The target is the aminoacrylate peracid reductase RutC from Actinomycetes.

Target sequence: MTIQKVNPDTIAPPHGHAQVIVATGSKHVYISGQIAIDVDEKLLGEGDYETQGYHTVKNAYAAIAASGATPKDVVRVMVYVVDPTQEHLEKLYVGLAKATSEAGGSTTAMTLIGVVGLSTPGALVEADMTAIID

Starting binder sequence: SKEKGVSEFAFKVLVYMLVFFGAEEDREYHYQILAKNGSEENLKKLKEKHEKFAKKEASKIEDEKEREKFLKNQKEIIEEALKFIKELAQ

Modelled complex:
């Protein structure tokens, strides 16, 4: 299993992510999108982008762990955010980075997209991940 | 000259990553990106934003010894990063 970060000079430089991840491995792990809820489906951090970003990533890593993968095995993150103003995104990135750092996660390919809403009332952030393992 | 570097938003993202990323091998990756695409003015802004962010996060740490250790570590991280980025840009 290998993971290589590639940033070609023919496109814009990255900002905190990798433009390309090239990975090898025998197992491909895909999780359903996670939001900031606990096991009883109670929303964590209502109105709070930082808290929701934090718990969304923690839940996504917990889902990844079911495969035997670790946060370092994650190669791609998709982030969906309601009302992505600069102020909201700055708070969100604090939460994402904090959960990633605590878990020892590595740089990935990343796409962040603003959405009109998410399926759970009050959810501001949803994320899914792809991991590669042997 | 062309706009080099990264937007102020992207520098804020990199500050958060430098503060909170645990993997040492990823630090050099980010340093090389900053050296290639960062101007001296943007690197000064990076230092200023990192210091403000570190103080804000430190205020959330109740234990004084842990708070002081956190602030010292953050200062060392940003000073080492800026030194390394400047060396790579040469």
């Amino acid at each position: 299993m290998t993971i290589q970060k590639v940033n070609p000079d023919t496109i814009a430089p990255p900002h905190g992510h990798a433009q390309v991840i090239v990975a090898t491995g025998s197992k491909h792990v895909y999780i359903s999108g996670q939001i900031a809820i606990d096991v009883d489906e109670k929303l964590l951090g209502e109105g709070d982008y930082e808290t929701q970003g934090y718990h969304t990533v923690k839940n996504a890593y917990a889902a990844i762990a079911a495969s035997g993968a670790t946060p370092k095995d994650v190669v791609r993150v998709m982030v969906y955010v309601v009302d992505p103003t600069q102020e909201h995104l700055e708070k969100l990135y604090v939460g994402l980075a904090k959960a990633t750092s605590e878990a020892g996660g590595s740089t990935t390919a990343m796409t962040l997209i603003g959405v009109v809403g998410l399926s759970t009332p009050g959810a501001l952030v949803e994320a899914d991940m792809t991991a590669i393992i042997d | 000259s062309k706009e080099k570097g990264v937007s102020e938003f992207a520098f804020k993202v990199l500050v958060y990553m430098l503060v909170f990323f645990g993997a040492e091998e990823d630090r050099e990756y980010h340093y090389q990106i900053l050296a290639k695409n960062g101007s001296e003015e943007n690197l000064k802004k990076l230092k200023e934003k990192h210091e403000k962010f570190a103080k804000k996060e430190a205020s959330k740490i109740e234990d004084e010894k842990e708070r002081e250790k956190f602030l010292k570590n953050q200062k060392e991280i940003i000073e080492e990063a800026l030194k390394f980025i400047k060396e790579l840009a040469q």

All structures and binding effects described here were computed, and none was measured.

## Trial 1: K12Y, Y29W, I33A

Introduced into the starting design, K12Y, Y29W and I33A produced a large loss in predicted binding. The binder's K12 had formed a salt bridge with target E90, I33 had rested on target P14, and Y29 had hydrogen-bonded to target N7 and the H17 backbone. Tryptophan lacks tyrosine's hydroxyl, but the variant could not be placed reliably, so the cause remained uncertain.

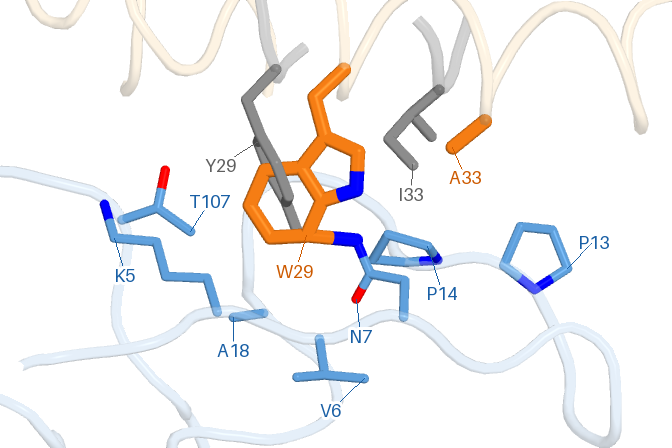
Y29W and I33A, with old side chains in gray, new ones in orange, and target residues including K5, N7 and P14 in blue. These views use one predicted model apiece and draw its polar contacts as dashes; the text follows the consensus of the predictions, so the two can differ.

## Trial 2: Y29Q, K60R

The Y29Q/K60R variant's predicted affinity sank far below the starting design's, leaving no trustworthy model of the complex. Arginine preserved the charge that had paired with target E50. Glutamine can hydrogen-bond, but perhaps could not replace a ring lying against target K5, A18 and T107.

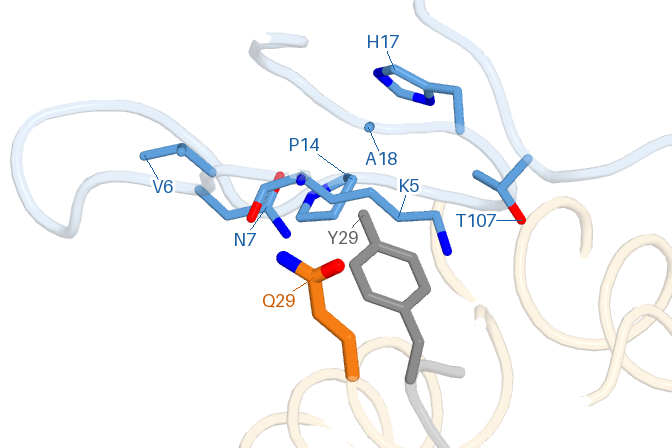
Y29Q overlaid on the earlier design's pose, near target K5, N7, H17 and T107.

## Trial 3: N37Y, K60R

With N37Y and K60R, the binder was predicted to bind more tightly. In helix 2, Y37 kept asparagine's contact with target P13, plausibly offering the proline a better surface. In helix 3, R60 retained the salt bridge to target E50, though it approached the target's positive K98. Neither substitution could be credited alone, and both entered the working design. Arginine's acceptance here also implicated Y29Q in trial 2.

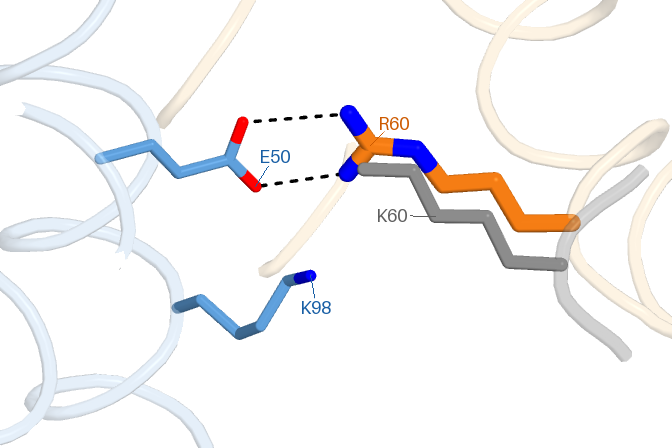
K60R with target E50 and K98.

## Trial 4: D26N, R60K

Adding D26N and R60K to the working design caused a steep drop in computed binding, and no dependable pose emerged. D26, in helix 2, had paired with target K5 and hydrogen-bonded to the side chain and backbone of target T107. Since R60K merely restored the original lysine, neutralizing the aspartate was the likelier problem.

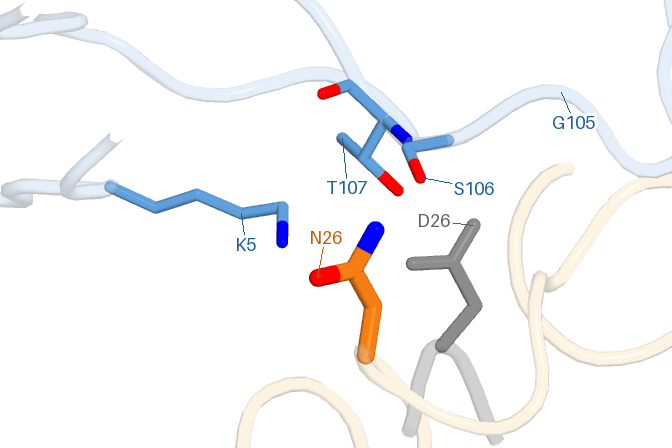
D26N overlaid on the earlier design's pose, with target K5, G105, S106 and T107.

## Trial 5: E3Y, Y29S

The E3Y/Y29S variant's modelled affinity fell far below the working design's, and its placement was uncertain. The binder's loop residue E3 had made no consistent contact. Serine kept a hydroxyl at position 29, but was probably too short to reach target N7 and H17.

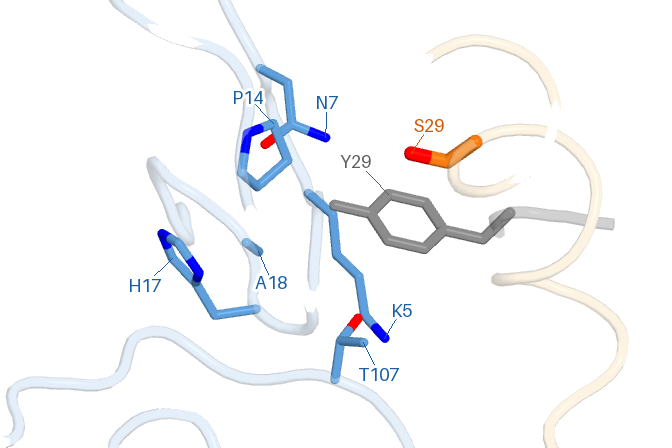
Y29S among target residues including K5, N7, H17 and T107.

## Trial 6: Y16R, F20Q, F53E

With Y16R, F20Q and F53E, the binder was expected to bind far less tightly. All three original rings had touched V94 on a target helix, with F20 also covering target A97 and K98. No credible complex resulted, possibly because polar replacements dismantled this hydrophobic cluster.

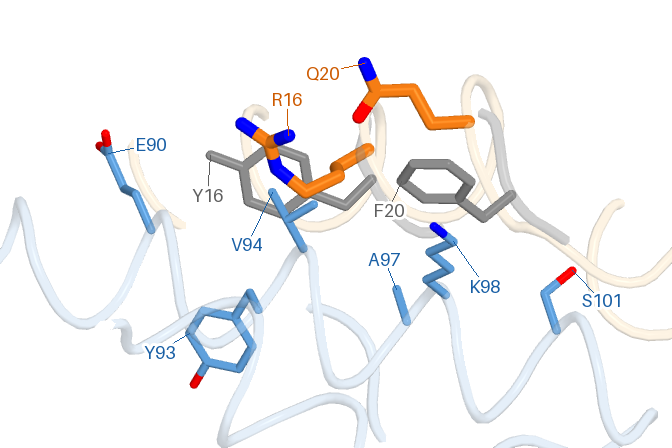
Y16R and F20Q beside target E90, Y93, V94, A97, K98 and S101.

## Trial 7: Y16I, M17F

Introduced together in helix 1, Y16I and M17F produced a gain in predicted binding. I16 kept tyrosine's contacts with target Y93 and V94 but left E90. Where methionine had touched only target A97, F17 also reached G16 and Y93, suggesting a fuller hydrophobic fit.

The binder's L14 also met target H15, and its A23 gained a backbone hydrogen bond with target G105, while its F20 lost one to target S101. Both substitutions were carried forward.

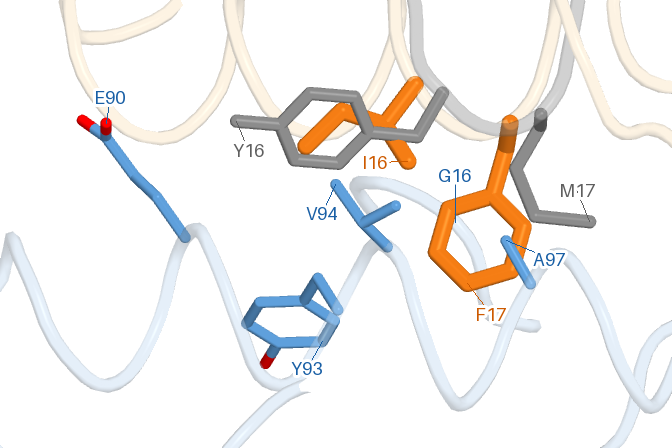
Y16I and M17F with target G16, E90, Y93, V94 and A97.

## Trial 8: V6I, F9Y, E25K

The V6I/F9Y/E25K variant's computed affinity dropped far below the working design's. In helix 1, F9 had contacted target Q86, L89, E90 and Y93, whereas Y9 retained only Q86, perhaps because its hydroxyl resisted burial. Reversing the charge at position 25 removed a salt bridge to target K72. Position 6 only grazed target P13 either way.

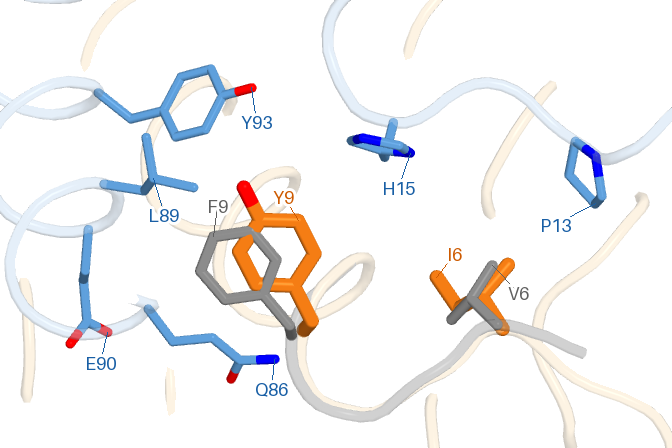
F9Y and V6I with target P13, H15, Q86, L89, E90 and Y93.

## Trial 9: G22A, Y29M

With G22A and Y29M, the modelled binder held the target much less tightly. M29 still lay against target K5 and T107 but lost A18 and both of tyrosine's hydrogen bonds. Around A22, the binder's F21 and A23 lost their backbone bonds to target S101 and G105, suggesting that glycine's flexibility suited this loop.

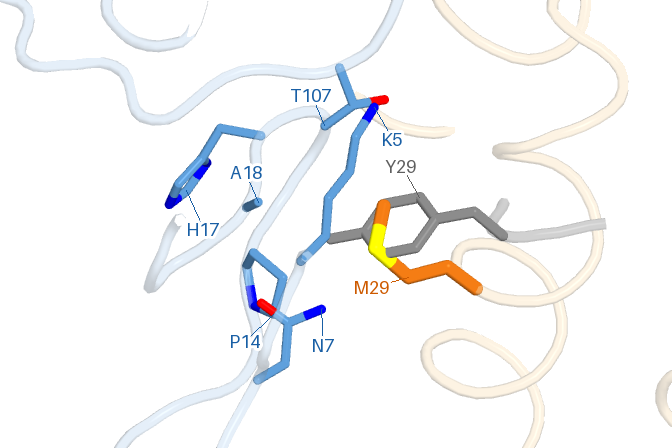
Y29M among target residues including K5, N7, H17 and T107.

## Trial 10: D26R, E57V

Placed in the working design, D26R and E57V produced a large predicted loss in binding. Salt bridges to target K5 and K98 vanished, as did the aspartate's hydrogen bonds to target T107. The binder shifted, and neither new residue made lasting contact. Arginine may have been repelled by target K5.

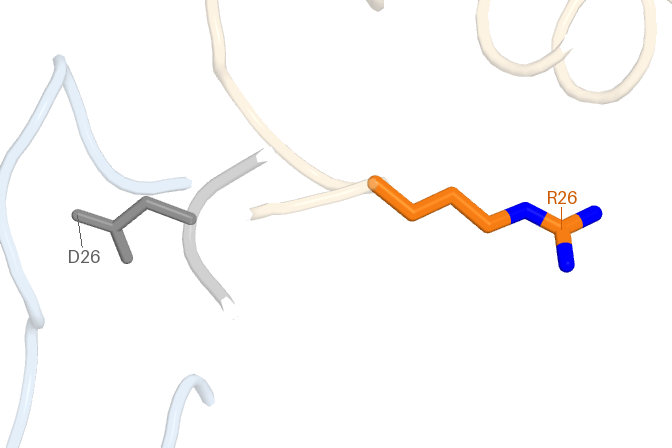
D26R with the old binder overlaid on the new pose and no target residue near enough to draw.

## Trial 11: A10I, F20M

The A10I/F20M variant's expected affinity sank far below the working design's. I10 touched target H15 as alanine had, but M20 gave up phenylalanine's hold on target A97 and K98. The binder's F21 picked up those contacts while losing its backbone bond to target S101. Flexible methionine may have anchored the loop less well than a ring.

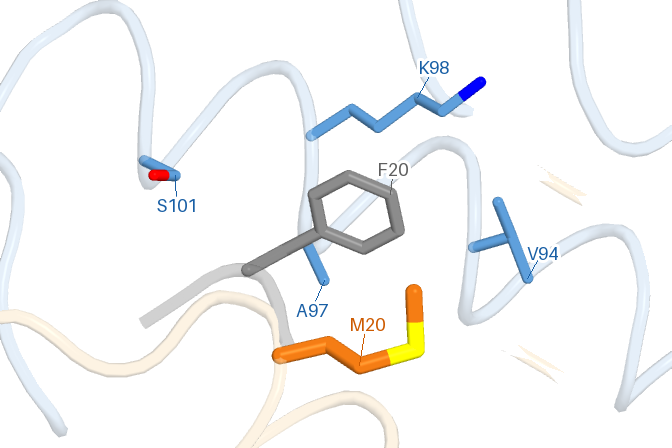
F20M with target V94, A97, K98 and S101.

## Trial 12: F17L, F21L, D26Y

With F17L, F21L and D26Y, the binder was predicted to bind less tightly. The smaller L17 kept target G16 but lost Y93 and A97, and L21 traded a backbone bond for packing against target T100 and S101. Y26 leaned on target T107 without aspartate's salt bridge or hydrogen bonds. The new packing apparently did not cover these losses.

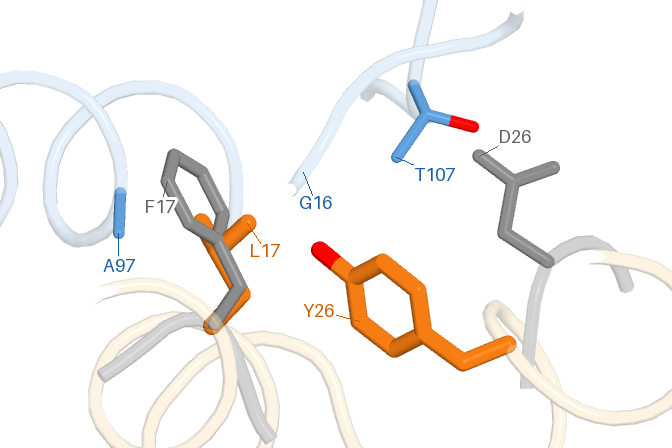
D26Y and F17L near target G16, A97 and T107, with the old binder overlaid on the new pose.

## Trial 13: E3D, V6I, K45R

Added to the working design, E3D, V6I and K45R improved computed binding, and all were kept. Their own contacts did not explain why: positions 3 and 45 never steadily engaged the target, and position 6 went from brushing target P13 to brushing H15. Elsewhere, the binder's K4 and K12 gained packing against target P13 and E90, respectively, and its Y37 hydrogen-bonded to target H15, suggesting an indirect effect.

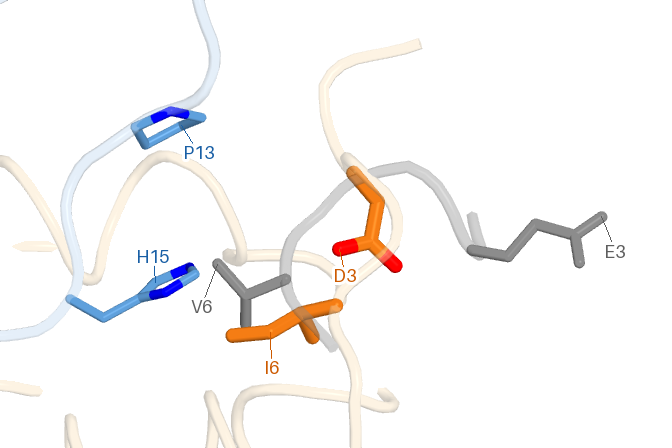
V6I and E3D with target P13 and H15.

## Trial 14: G38A, I78L

The G38A/I78L variant's predicted affinity stayed about level with the working design's. Neither position, in helices 2 and 4 respectively, made sustained target contact before or after, which fitted the neutral result. The substitutions were not retained.

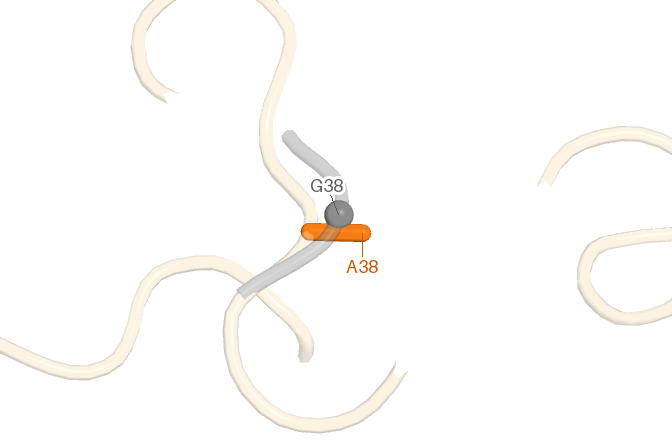
G38A, with no target residue close enough to show.

## Trial 15: G22K, F53Y

With G22K and F53Y, the binder was expected to bind less tightly. In helix 3, Y53 left target V94 to touch and hydrogen-bond to E90. K22 only skimmed target S101, and the binder's F21 and A23 lost their backbone bonds, as in trial 9. Either substitution could have contributed.

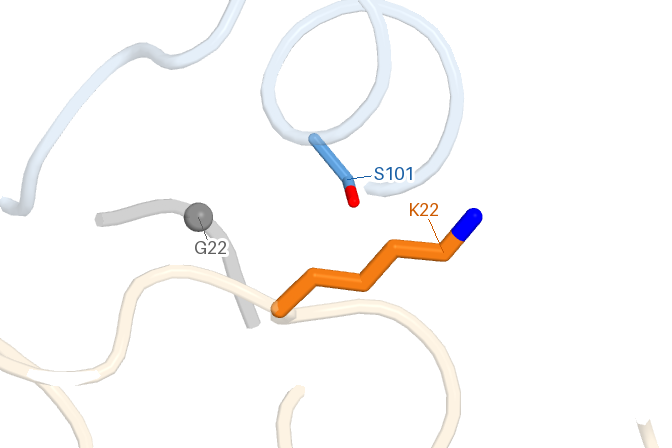
G22K beside target S101, with the old binder overlaid on the new pose.

## Trial 16: F53Y, F70Y

Introduced into the working design, F53Y and F70Y produced a large loss in modelled binding. Y53 again exchanged target V94 for E90, and the same loop bonds disappeared even with the binder's G22 intact. This cast suspicion on F53Y, although position 70, which had no regular target contact, might have disturbed the binder's own packing.

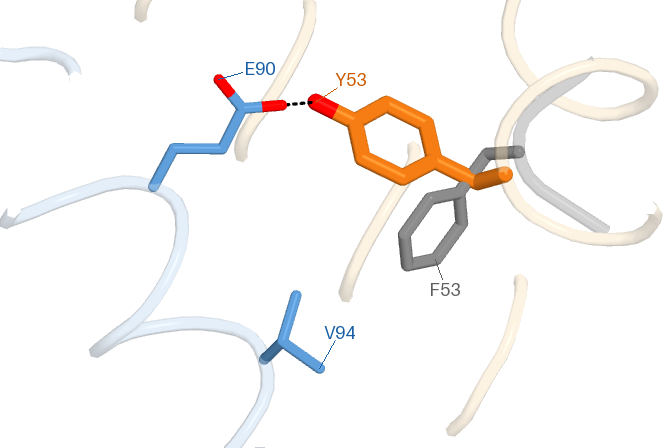
F53Y with target E90 and V94.

## The final design and what the predictions favored

The best design came from trial 13 and was predicted to bind far better than the start. It carried E3D, V6I, Y16I, M17F, N37Y, K45R and K60R.

Final binder sequence: SKDKGISEFAFKVLVIFLVFFGAEEDREYHYQILAKYGSEENLKRLKEKHEKFAKKEASRIEDEKEREKFLKNQKEIIEEALKFIKELAQ

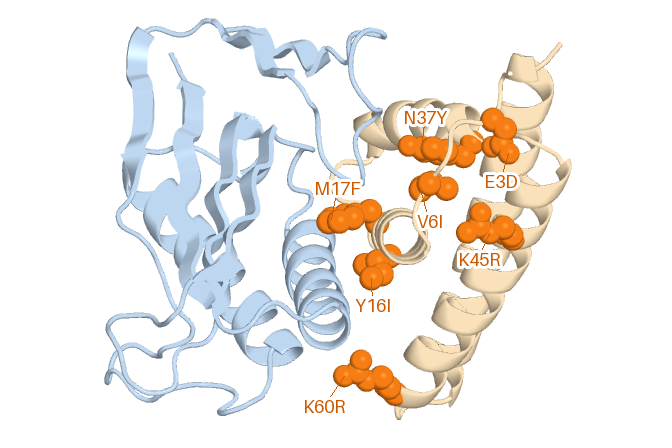
The whole final complex, with the target pale blue, the binder pale orange and side chains differing from the start as orange spheres.

Because substitutions came in groups, preferences at single positions remained inferences. Against the target helix spanning Q86 to K98, the predictions favored hydrophobic binder residues: phenylalanine at 9, 17, 20 and 53, with isoleucine serving at 16. Against target K5, N7, H17 and T107, they favored precise polar chemistry, namely a negative aspartate at 26 and both the ring and hydroxyl of tyrosine at 29.

The favored design also set Y37 against target P13 and H15, kept glycine at 22 between two backbone hydrogen bonds, and paired E25, E57 and R60 with target K72, K98 and E50, respectively.

The predictions argued against replacing the binder's D26, Y29 or G22, breaking those charge pairs, or making its hydrophobic face smaller at 17 and 20 or more polar. Even an added hydroxyl at 9 or 53 accompanied weaker predicted binding, despite the new hydrogen bond it brought at 53.